# Replacements in an antibody Fv modelled against dynein light chain

The target is a eukaryotic dynein light chain.

Target sequence: MASEKSDSKQEAQIKSADMSDEMQAEAIEVAQQAMEQFTIEKDIAQYIKKEFDSRKGATWHCIVGRNFGSFVTHETKHFIYFYLGHCAILLFKTQ

Starting Fv, with each chain numbered sequentially: VH: EVQLVESGGGLVQPGGSLRLSCAASGFTLGRYIMHWVRQAPGKGLEWVASISHYGRKTYYADSVKGRFTISADTSKNTAYLQMNSLRAEDTAVYYCARELANLGFWYWGQGTLVTVSS VL: DIQMTQSPSSLSASVGDRVTITCRASQSISNFLAWYQQKPGKAPKLLIYSASRLLSGVPSRFSGSRSGTDFTLTISSLQPEDFATYYCQQLYDYPLTFGQGTKVEIK

Structure prediction before any mutation:
């Protein structure tokens, strides 16, 4: 039997990042996990934020949508903005 | 720091069984997709099995389906490969590895040698 | 299953040479391709992910590219520490197949 991985597997498109390669990959993985479980953008964002707080320490912020502008202040090396599927995902840390 | 340490390899006769362990440190194993990859002496890399985060799904190469079982014990932060009905062609160094986001295997253990011979 | 055809299987080169290794996927895999370096007696190490992105700490003489289902690893000026075996791997679909490897040897 052939693999049952998603037929519409989407590559992440990183638009802007101030973040290590490994943390960027981890952000993409957590976003994939969120989108497997949730379809509502708010629930996707909540999952990603909570998972990053748990894995990396507080305080993370996450915004998920299709089209939005943003301008934020973030902790150095703790910012990523990327597309995954139809979602634009902004993830950054403050303190 | 992230570390993966395999153990449990050794010499076994054809038809025998062996369980490999992959002890993880520096991360919570259940949050990640884990893999076993093998390499026969002088040969290339062959993907063997995978277990998704929290153990939700498992995948196997056709050459090992029905004989090998991948599992994880989150209380011990350890992944396992149970190998039954071993054959000479299963002789290889077995590595465990951690994937991120379908991008690659970012961390590998040192490998453990399994020799299947009569 | 997705087959990864890697070529050449081996090559000899001198320090300073430009080295090119190719992998062809039997079907589209998007950019879900990784390159690994393996030295004798050691585990593989990830060099490149997403076909063209260098892992932090990998020297800039390494580069990866994609044209359709053809993928290329280039070492622009071979160094003594680059003599190793190189593997491509697709991560698009199970089974997560590797190319057969390319051994880069000193001339």

All structures and outcomes described here are computed predictions, and none has been measured.

## 1. Heavy-chain R31Y

Heavy-chain R31Y ranks far lower than the starting design. Arg31, in CDR-H1, forms a salt bridge with target Glu51 and a hydrogen bond to target Ser54, and its backbone bonds to target Gln33. It also lies against target Arg55, despite their shared positive charge. Tyrosine removes that repulsion but cannot form the salt bridge, which may matter in this setting. The mutant cannot be placed reliably on the target, and the starting sequence remains the working design.

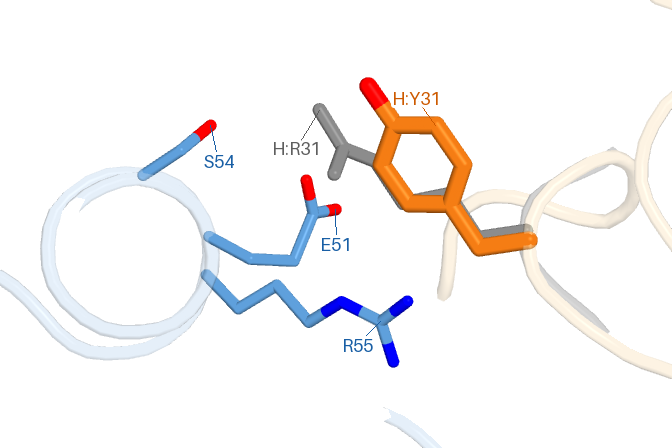
Heavy-chain R31Y, overlaid on the earlier design's pose, near target Glu51, Ser54 and Arg55, with the old side chain gray, the new one orange and target residues blue. In every panel, a dashed line is a polar contact in that particular model; the text goes by what most predictions agree on, which may be fewer bonds.

## 2. Heavy-chain L100Y

With heavy-chain L100Y, the design ranks higher. Leu100, in CDR-H3, rests against Ala25 and Glu26 on a target helix. Tyr100 keeps that contact and extends to target Glu22, which it both touches and hydrogen-bonds. Tyrosine appears well suited to a surface where a small nonpolar residue lies among glutamates, since its ring can cover the former while its hydroxyl donates to a carboxylate. The replacement is carried forward.

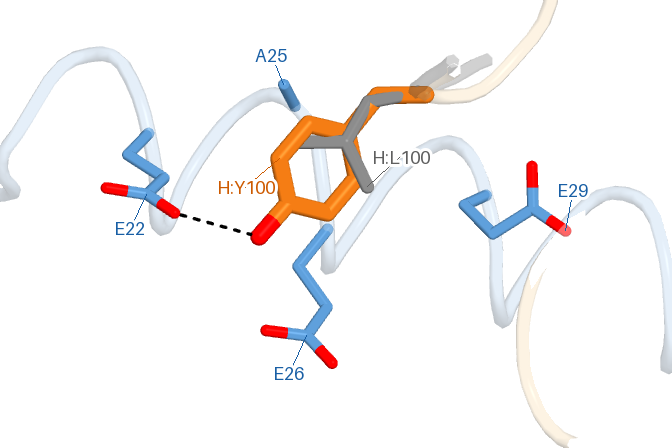
Heavy-chain L100Y with target Glu22, Ala25, Glu26 and Glu29.

## 3. Heavy-chain R31Y/Y100L/L103F

The heavy-chain R31Y/Y100L/L103F mutant ranks far lower than the working design and has no dependable binding mode. It gives up the arginine beside target Ser54 and Arg55, removes the tyrosine that bonds to target Glu22, and enlarges the CDR-H3 leucine touching target Ala25. Earlier mutants give reason to suspect the first two replacements, but their shares cannot be separated here. None is retained.

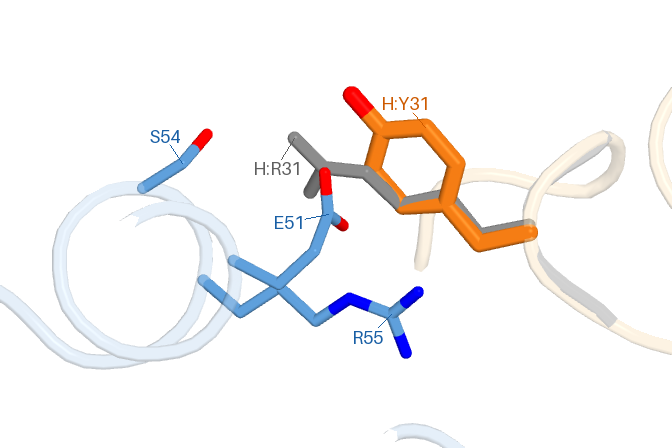
Heavy-chain R31Y, overlaid on the earlier design's pose, with target Glu51, Ser54 and Arg55.

## 4. Heavy-chain Y100F

On its own, heavy-chain Y100F ranks far lower, and the model no longer settles on a position for the Fv. Phenylalanine has a ring to lay against target Glu22, Ala25 and Glu26, but lacks the hydroxyl that bonds to Glu22. This suggests that the polar tip is central to tyrosine's advantage. Because the starting leucine also lacks a hydroxyl, a purely nonpolar ring among the carboxylates may carry a further cost. Tyr100 stays.

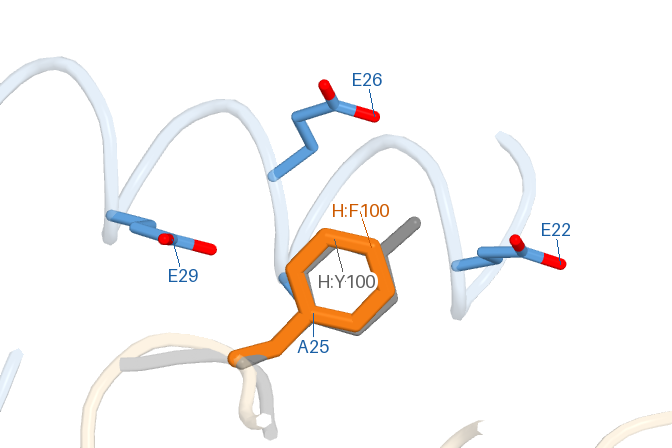
Heavy-chain Y100F with target Glu22, Ala25, Glu26 and Glu29.

## 5. Light-chain L55K

Light-chain L55K ranks higher and enters the working design. This CDR-L2 position only grazes target Asp21, whether it holds leucine or lysine, so direct contacts do not explain the gain. A positive charge near the acidic Asp21 and Glu22 of the target could help over a longer range, although no salt bridge appears.

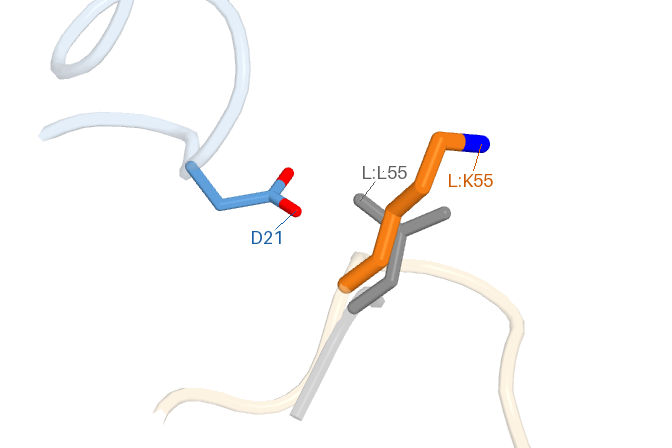
Light-chain L55K beside target Asp21.

## 6. Heavy-chain L103F

The mutant carrying only heavy-chain L103F ranks far lower. Leu103 sits against target Ala25, whose small side chain allows a close approach to the helix. A larger, rigid phenyl group may not fit that space, although the mutant yields no trustworthy complex in which to check. This replacement could therefore also have contributed to the result for mutant 3. Leucine is kept.

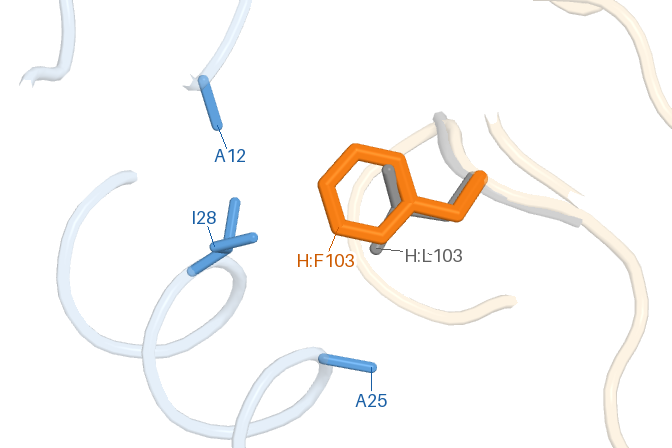
Heavy-chain L103F, overlaid on the earlier design's pose, with target Ala12, Ala25 and Ile28.

## 7. Heavy-chain A101Q with light-chain S28Y

Combining heavy-chain A101Q with light-chain S28Y gives a mutant that ranks far lower, with its placement on the target uncertain. Heavy-chain Ala101 nestles against target Ile28 and Glu29 and bonds to Glu29 through its backbone, whereas light-chain Ser28, in CDR-L1, has no consistent target contact. Crowding by the longer glutamine is a plausible cause, but the two replacements are not tested apart. Both are dropped.

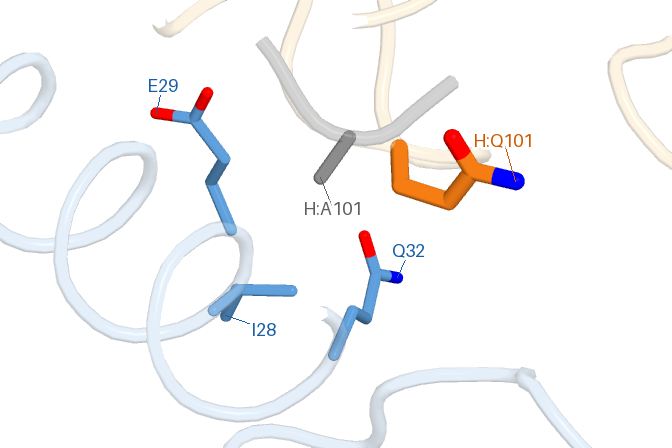
Heavy-chain A101Q with target Ile28, Glu29 and Gln32.

## 8. Heavy-chain R31Y/Y54G/A101V

Heavy-chain R31Y/Y54G/A101V ranks about level with the working design. Tyr31 preserves the hydrogen bond to target Ser54 and the contact with Arg55, shedding the charge repulsion along with the links to target Glu51 and Gln33. Val101 keeps the backbone bond to target Glu29 but loses contact with Ile28. Position 54, in CDR-H2, does not steadily engage the target as either tyrosine or glycine.

Elsewhere, heavy-chain Asn102 and the backbone of light-chain Leu91 gain hydrogen bonds to target Lys5, and the backbone of light-chain Asn31 bonds to target Glu11. Gains may offset losses, and Tyr31 is evidently tolerated in this combination. The working design is unchanged.

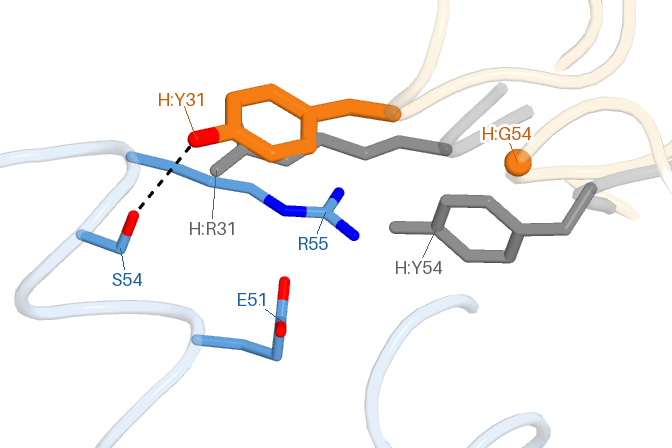
Heavy-chain R31Y/Y54G with target Glu51, Ser54 and Arg55.

## 9. Heavy-chain Y32R with light-chain S30H

The pairing of heavy-chain Y32R and light-chain S30H ranks lower. Heavy-chain Tyr32 touches and hydrogen-bonds target Glu26. Arginine instead forms salt bridges with Glu26 and Glu29, but also approaches the positive target Arg55. Light-chain His30 keeps the serine's hydrogen bond to target Glu11 and adds close contact with it.

Meanwhile, heavy-chain His53 loses its hydrogen bonds to target Glu29 and Gln33. That loss and the new repulsion may outweigh the salt bridges, though neither replacement can be singled out. The mutant is set aside.

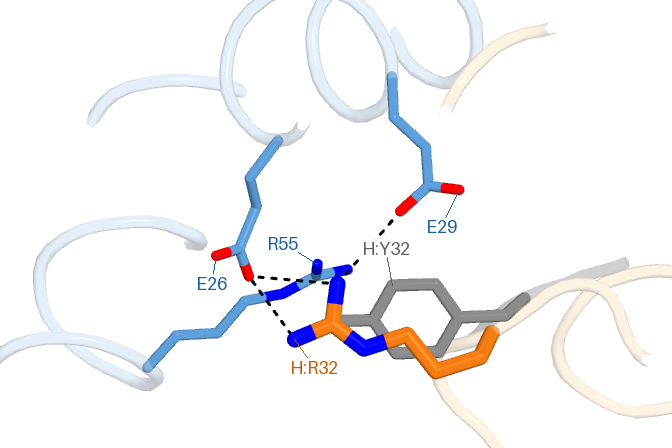
Heavy-chain Y32R with target Glu26, Glu29 and Arg55.

## 10. Heavy-chain N102D with light-chain Y49W

Heavy-chain N102D together with light-chain Y49W ranks higher. Heavy-chain Asn102 already touches Lys9 in a target loop, and the similarly sized aspartate adds a salt bridge to it. In the light-chain framework, Tyr49 only brushes target Asp21 at this stage, while the broader tryptophan covers both Asp21 and Ala25.

The contacts of CDR-H3 also shift. Heavy-chain Leu103 trades target Ala25 for Ile28, the backbone of heavy-chain Ala101 bonds to target Gln32, and heavy-chain Glu99 comes near the like-charged target Glu29. Charge pairing and wider coverage of the helix could each contribute to the gain. Both replacements join the working design.

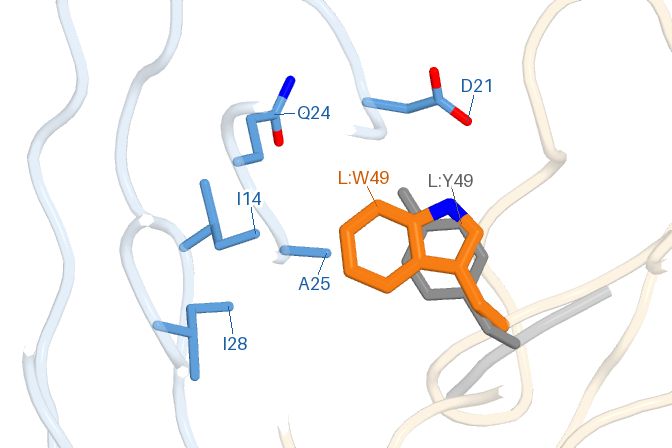
Light-chain Y49W with target Ile14, Asp21, Gln24, Ala25 and Ile28.

## 11. Heavy-chain R31Y/A101V with light-chain W49Y

The mutant with heavy-chain R31Y/A101V and light-chain W49Y ranks far lower. Heavy-chain Tyr31 touches target Arg55 and bonds to it through the backbone, but lacks the arginine's bond to target Ser54. Heavy-chain Val101 still meets target Glu29, yet loses contact with Ile28 and the backbone bonds to Glu29 and Gln32. Light-chain Tyr49 leaves target Ala25 and scarcely reaches Asp21.

Heavy-chain Leu103 and Trp106 pick up target Ala25 and Asp21, respectively, and heavy-chain Glu99 moves away from target Glu29, apparently without compensating. Since mutant 8 tolerates Tyr31 and Val101, their effects may depend on context. All three replacements are discarded.

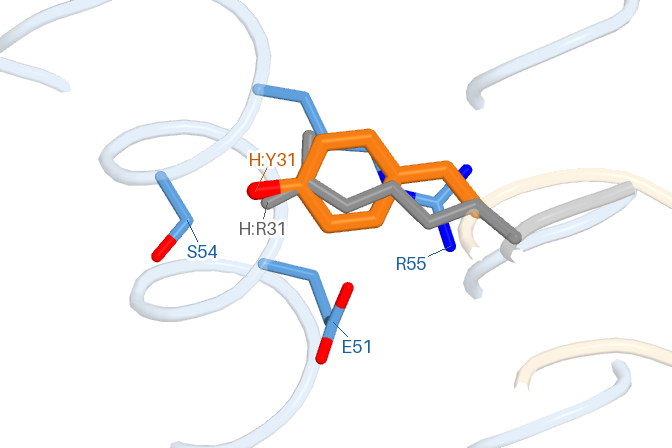
Heavy-chain R31Y with target Glu51, Ser54 and Arg55.

## 12. Heavy-chain R31Y/D102P with light-chain Y94R

Heavy-chain R31Y/D102P plus light-chain Y94R ranks higher. Heavy-chain Tyr31 now lies along target Ser54 and Arg55 without charge repulsion, bonding to the backbone of Ser54 and, through its own backbone, to Arg55. Heavy-chain Pro102 gives up the salt bridge but touches both target Lys9 and Gln32, and its ring may stiffen CDR-H3. Light-chain position 94, in CDR-L3, has no lasting target contact before or after.

Around these sites, heavy-chain Tyr54 gains a hydrogen bond to target Glu51, heavy-chain Tyr100 extends to target Glu29, and heavy-chain Leu103 regains target Ala25. Heavy-chain Glu99 leaves the vicinity of target Glu29, while heavy-chain Ala101 loses target Ile28 and Gln32. Given the mixed results for R31Y, the gain belongs to the combination, which becomes the working design.

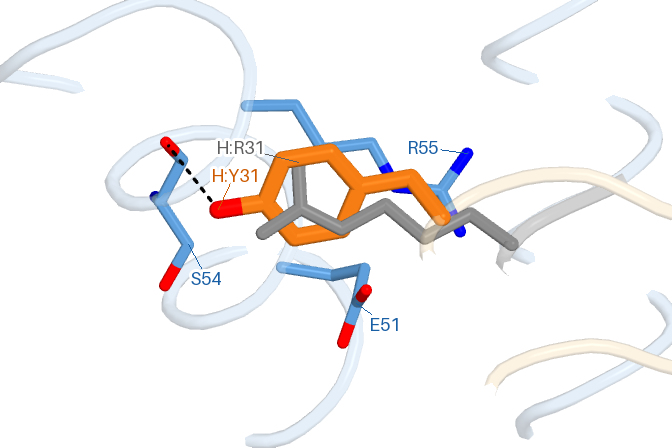
Heavy-chain R31Y beside target Glu51, Ser54 and Arg55.

## 13. Heavy-chain Y54L with light-chain S56Y/D93L

For heavy-chain Y54L with light-chain S56Y/D93L, the ranking is essentially unchanged. Heavy-chain Leu54 loses the tyrosine's contact and hydrogen bond with target Glu51. Light-chain Tyr56 retains the bond to target Asp21, as expected for one made by the backbone. Light-chain Leu93 loses the aspartate's marginal contact with target Ser6 and Lys9.

Bonds from heavy-chain His53 to target Glu29 and Gln33, and from light-chain Leu91 to target Lys9, also disappear. The contacts do not explain why these losses cost so little. The working design stays as it is.

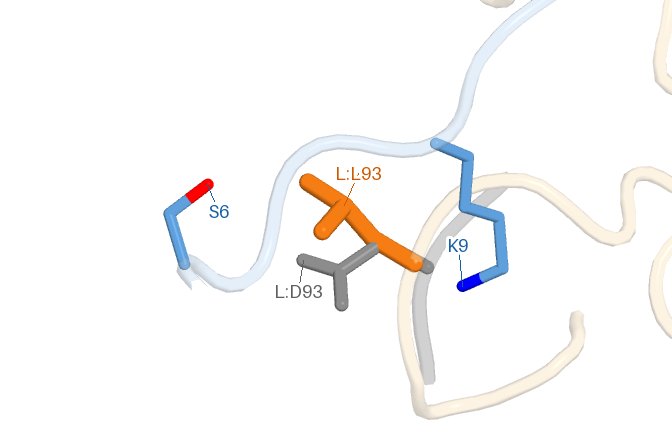
Light-chain D93L with target Ser6 and Lys9.

## 14. Heavy-chain L103P

Heavy-chain L103P ranks far lower. Leu103 covers target Ala25 and Ile28, a nonpolar patch on the acidic helix, whereas proline makes no stable contact. The loop's contacts rearrange: heavy-chain Pro102 exchanges target Lys9 and Gln32 for Ile28, and heavy-chain Tyr100 leaves target Glu29 while bonding to Glu26. Heavy-chain Ala101 forms a backbone-to-backbone bond with target Glu29.

Together with L103F, this result suggests that the site needs leucine's particular reach and flexibility, beyond simple hydrophobicity. Leu103 is retained.

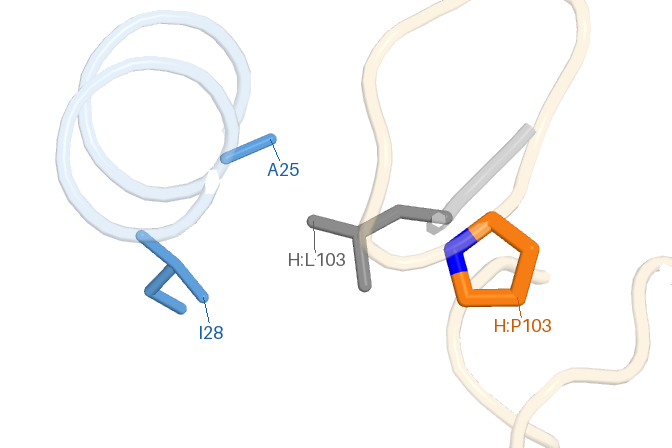
Heavy-chain L103P with target Ala25 and Ile28.

## 15. Light-chain S30D/K55N

Light-chain S30D/K55N ranks far lower, and no convincing complex emerges. Ser30, in CDR-L1, touches and hydrogen-bonds target Glu11, so aspartate there would set one carboxylate against another. K55N removes the positive charge near target Asp21. Both replacements make the Fv more negative beside acidic residues, a plausible but unseparated cause, and neither is kept.

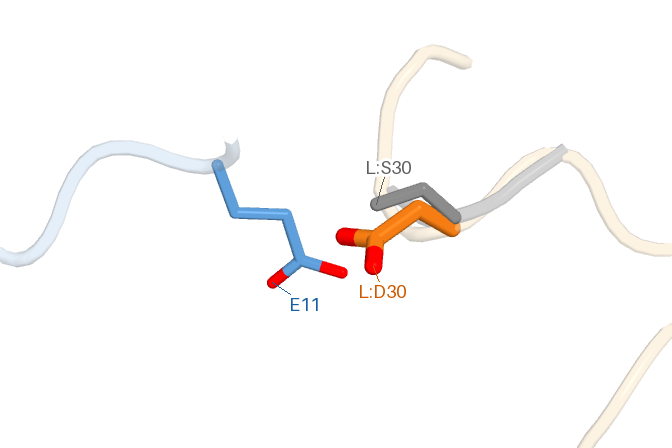
Light-chain S30D, overlaid on the earlier design's pose, beside target Glu11.

## The final design

Mutant 12 is the best overall. It carries heavy-chain R31Y/L100Y/N102P and light-chain Y49W/L55K/Y94R relative to the start, ranks far higher than the starting design, and has a confidently predicted interface.

Final sequence: VH: EVQLVESGGGLVQPGGSLRLSCAASGFTLGYYIMHWVRQAPGKGLEWVASISHYGRKTYYADSVKGRFTISADTSKNTAYLQMNSLRAEDTAVYYCAREYAPLGFWYWGQGTLVTVSS VL: DIQMTQSPSSLSASVGDRVTITCRASQSISNFLAWYQQKPGKAPKLLIWSASRLKSGVPSRFSGSRSGTDFTLTISSLQPEDFATYYCQQLYDRPLTFGQGTKVEIK

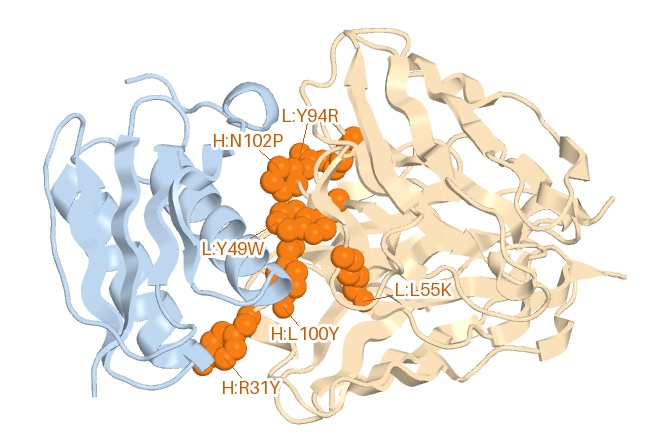
The final complex, with the target pale blue, the binder pale orange and side chains that differ from the start shown as orange spheres.

## What the predictions favor

The predictions favor a binder that covers target Ala25 and Ile28 while offering polar partners to the surrounding carboxylates. The clearest preferences are heavy-chain Tyr100, with its hydroxyl for target Glu22, and heavy-chain Leu103 on the nonpolar patch. Heavy-chain Arg98 and Tyr107 also engage target Glu22, Tyr32 bonds to target Glu26, and a small Ala101 bonds through its backbone to target Glu29. Heavy-chain Trp106 and light-chain Trp49 add aromatic cover over target Ala25, and light-chain Lys55 is favored near target Asp21.

At the target's Lys9 to Glu11 loop, the favored design uses light-chain Phe32 for contact, Ser30 and Arg66 as partners for Glu11, and the Leu91 and Tyr92 backbones for Lys9. Heavy-chain aspartate or proline at 102 can face that lysine, each in a favorable combination. Heavy-chain Tyr31 suits target Ser54 and Arg55 only in some combinations.

The predictions disfavor phenylalanine at heavy-chain 100 and phenylalanine or proline at 103. More tentatively, they argue against a long side chain at heavy-chain 101, arginine at heavy-chain 32 near target Arg55, and added negative charge beside target Glu11.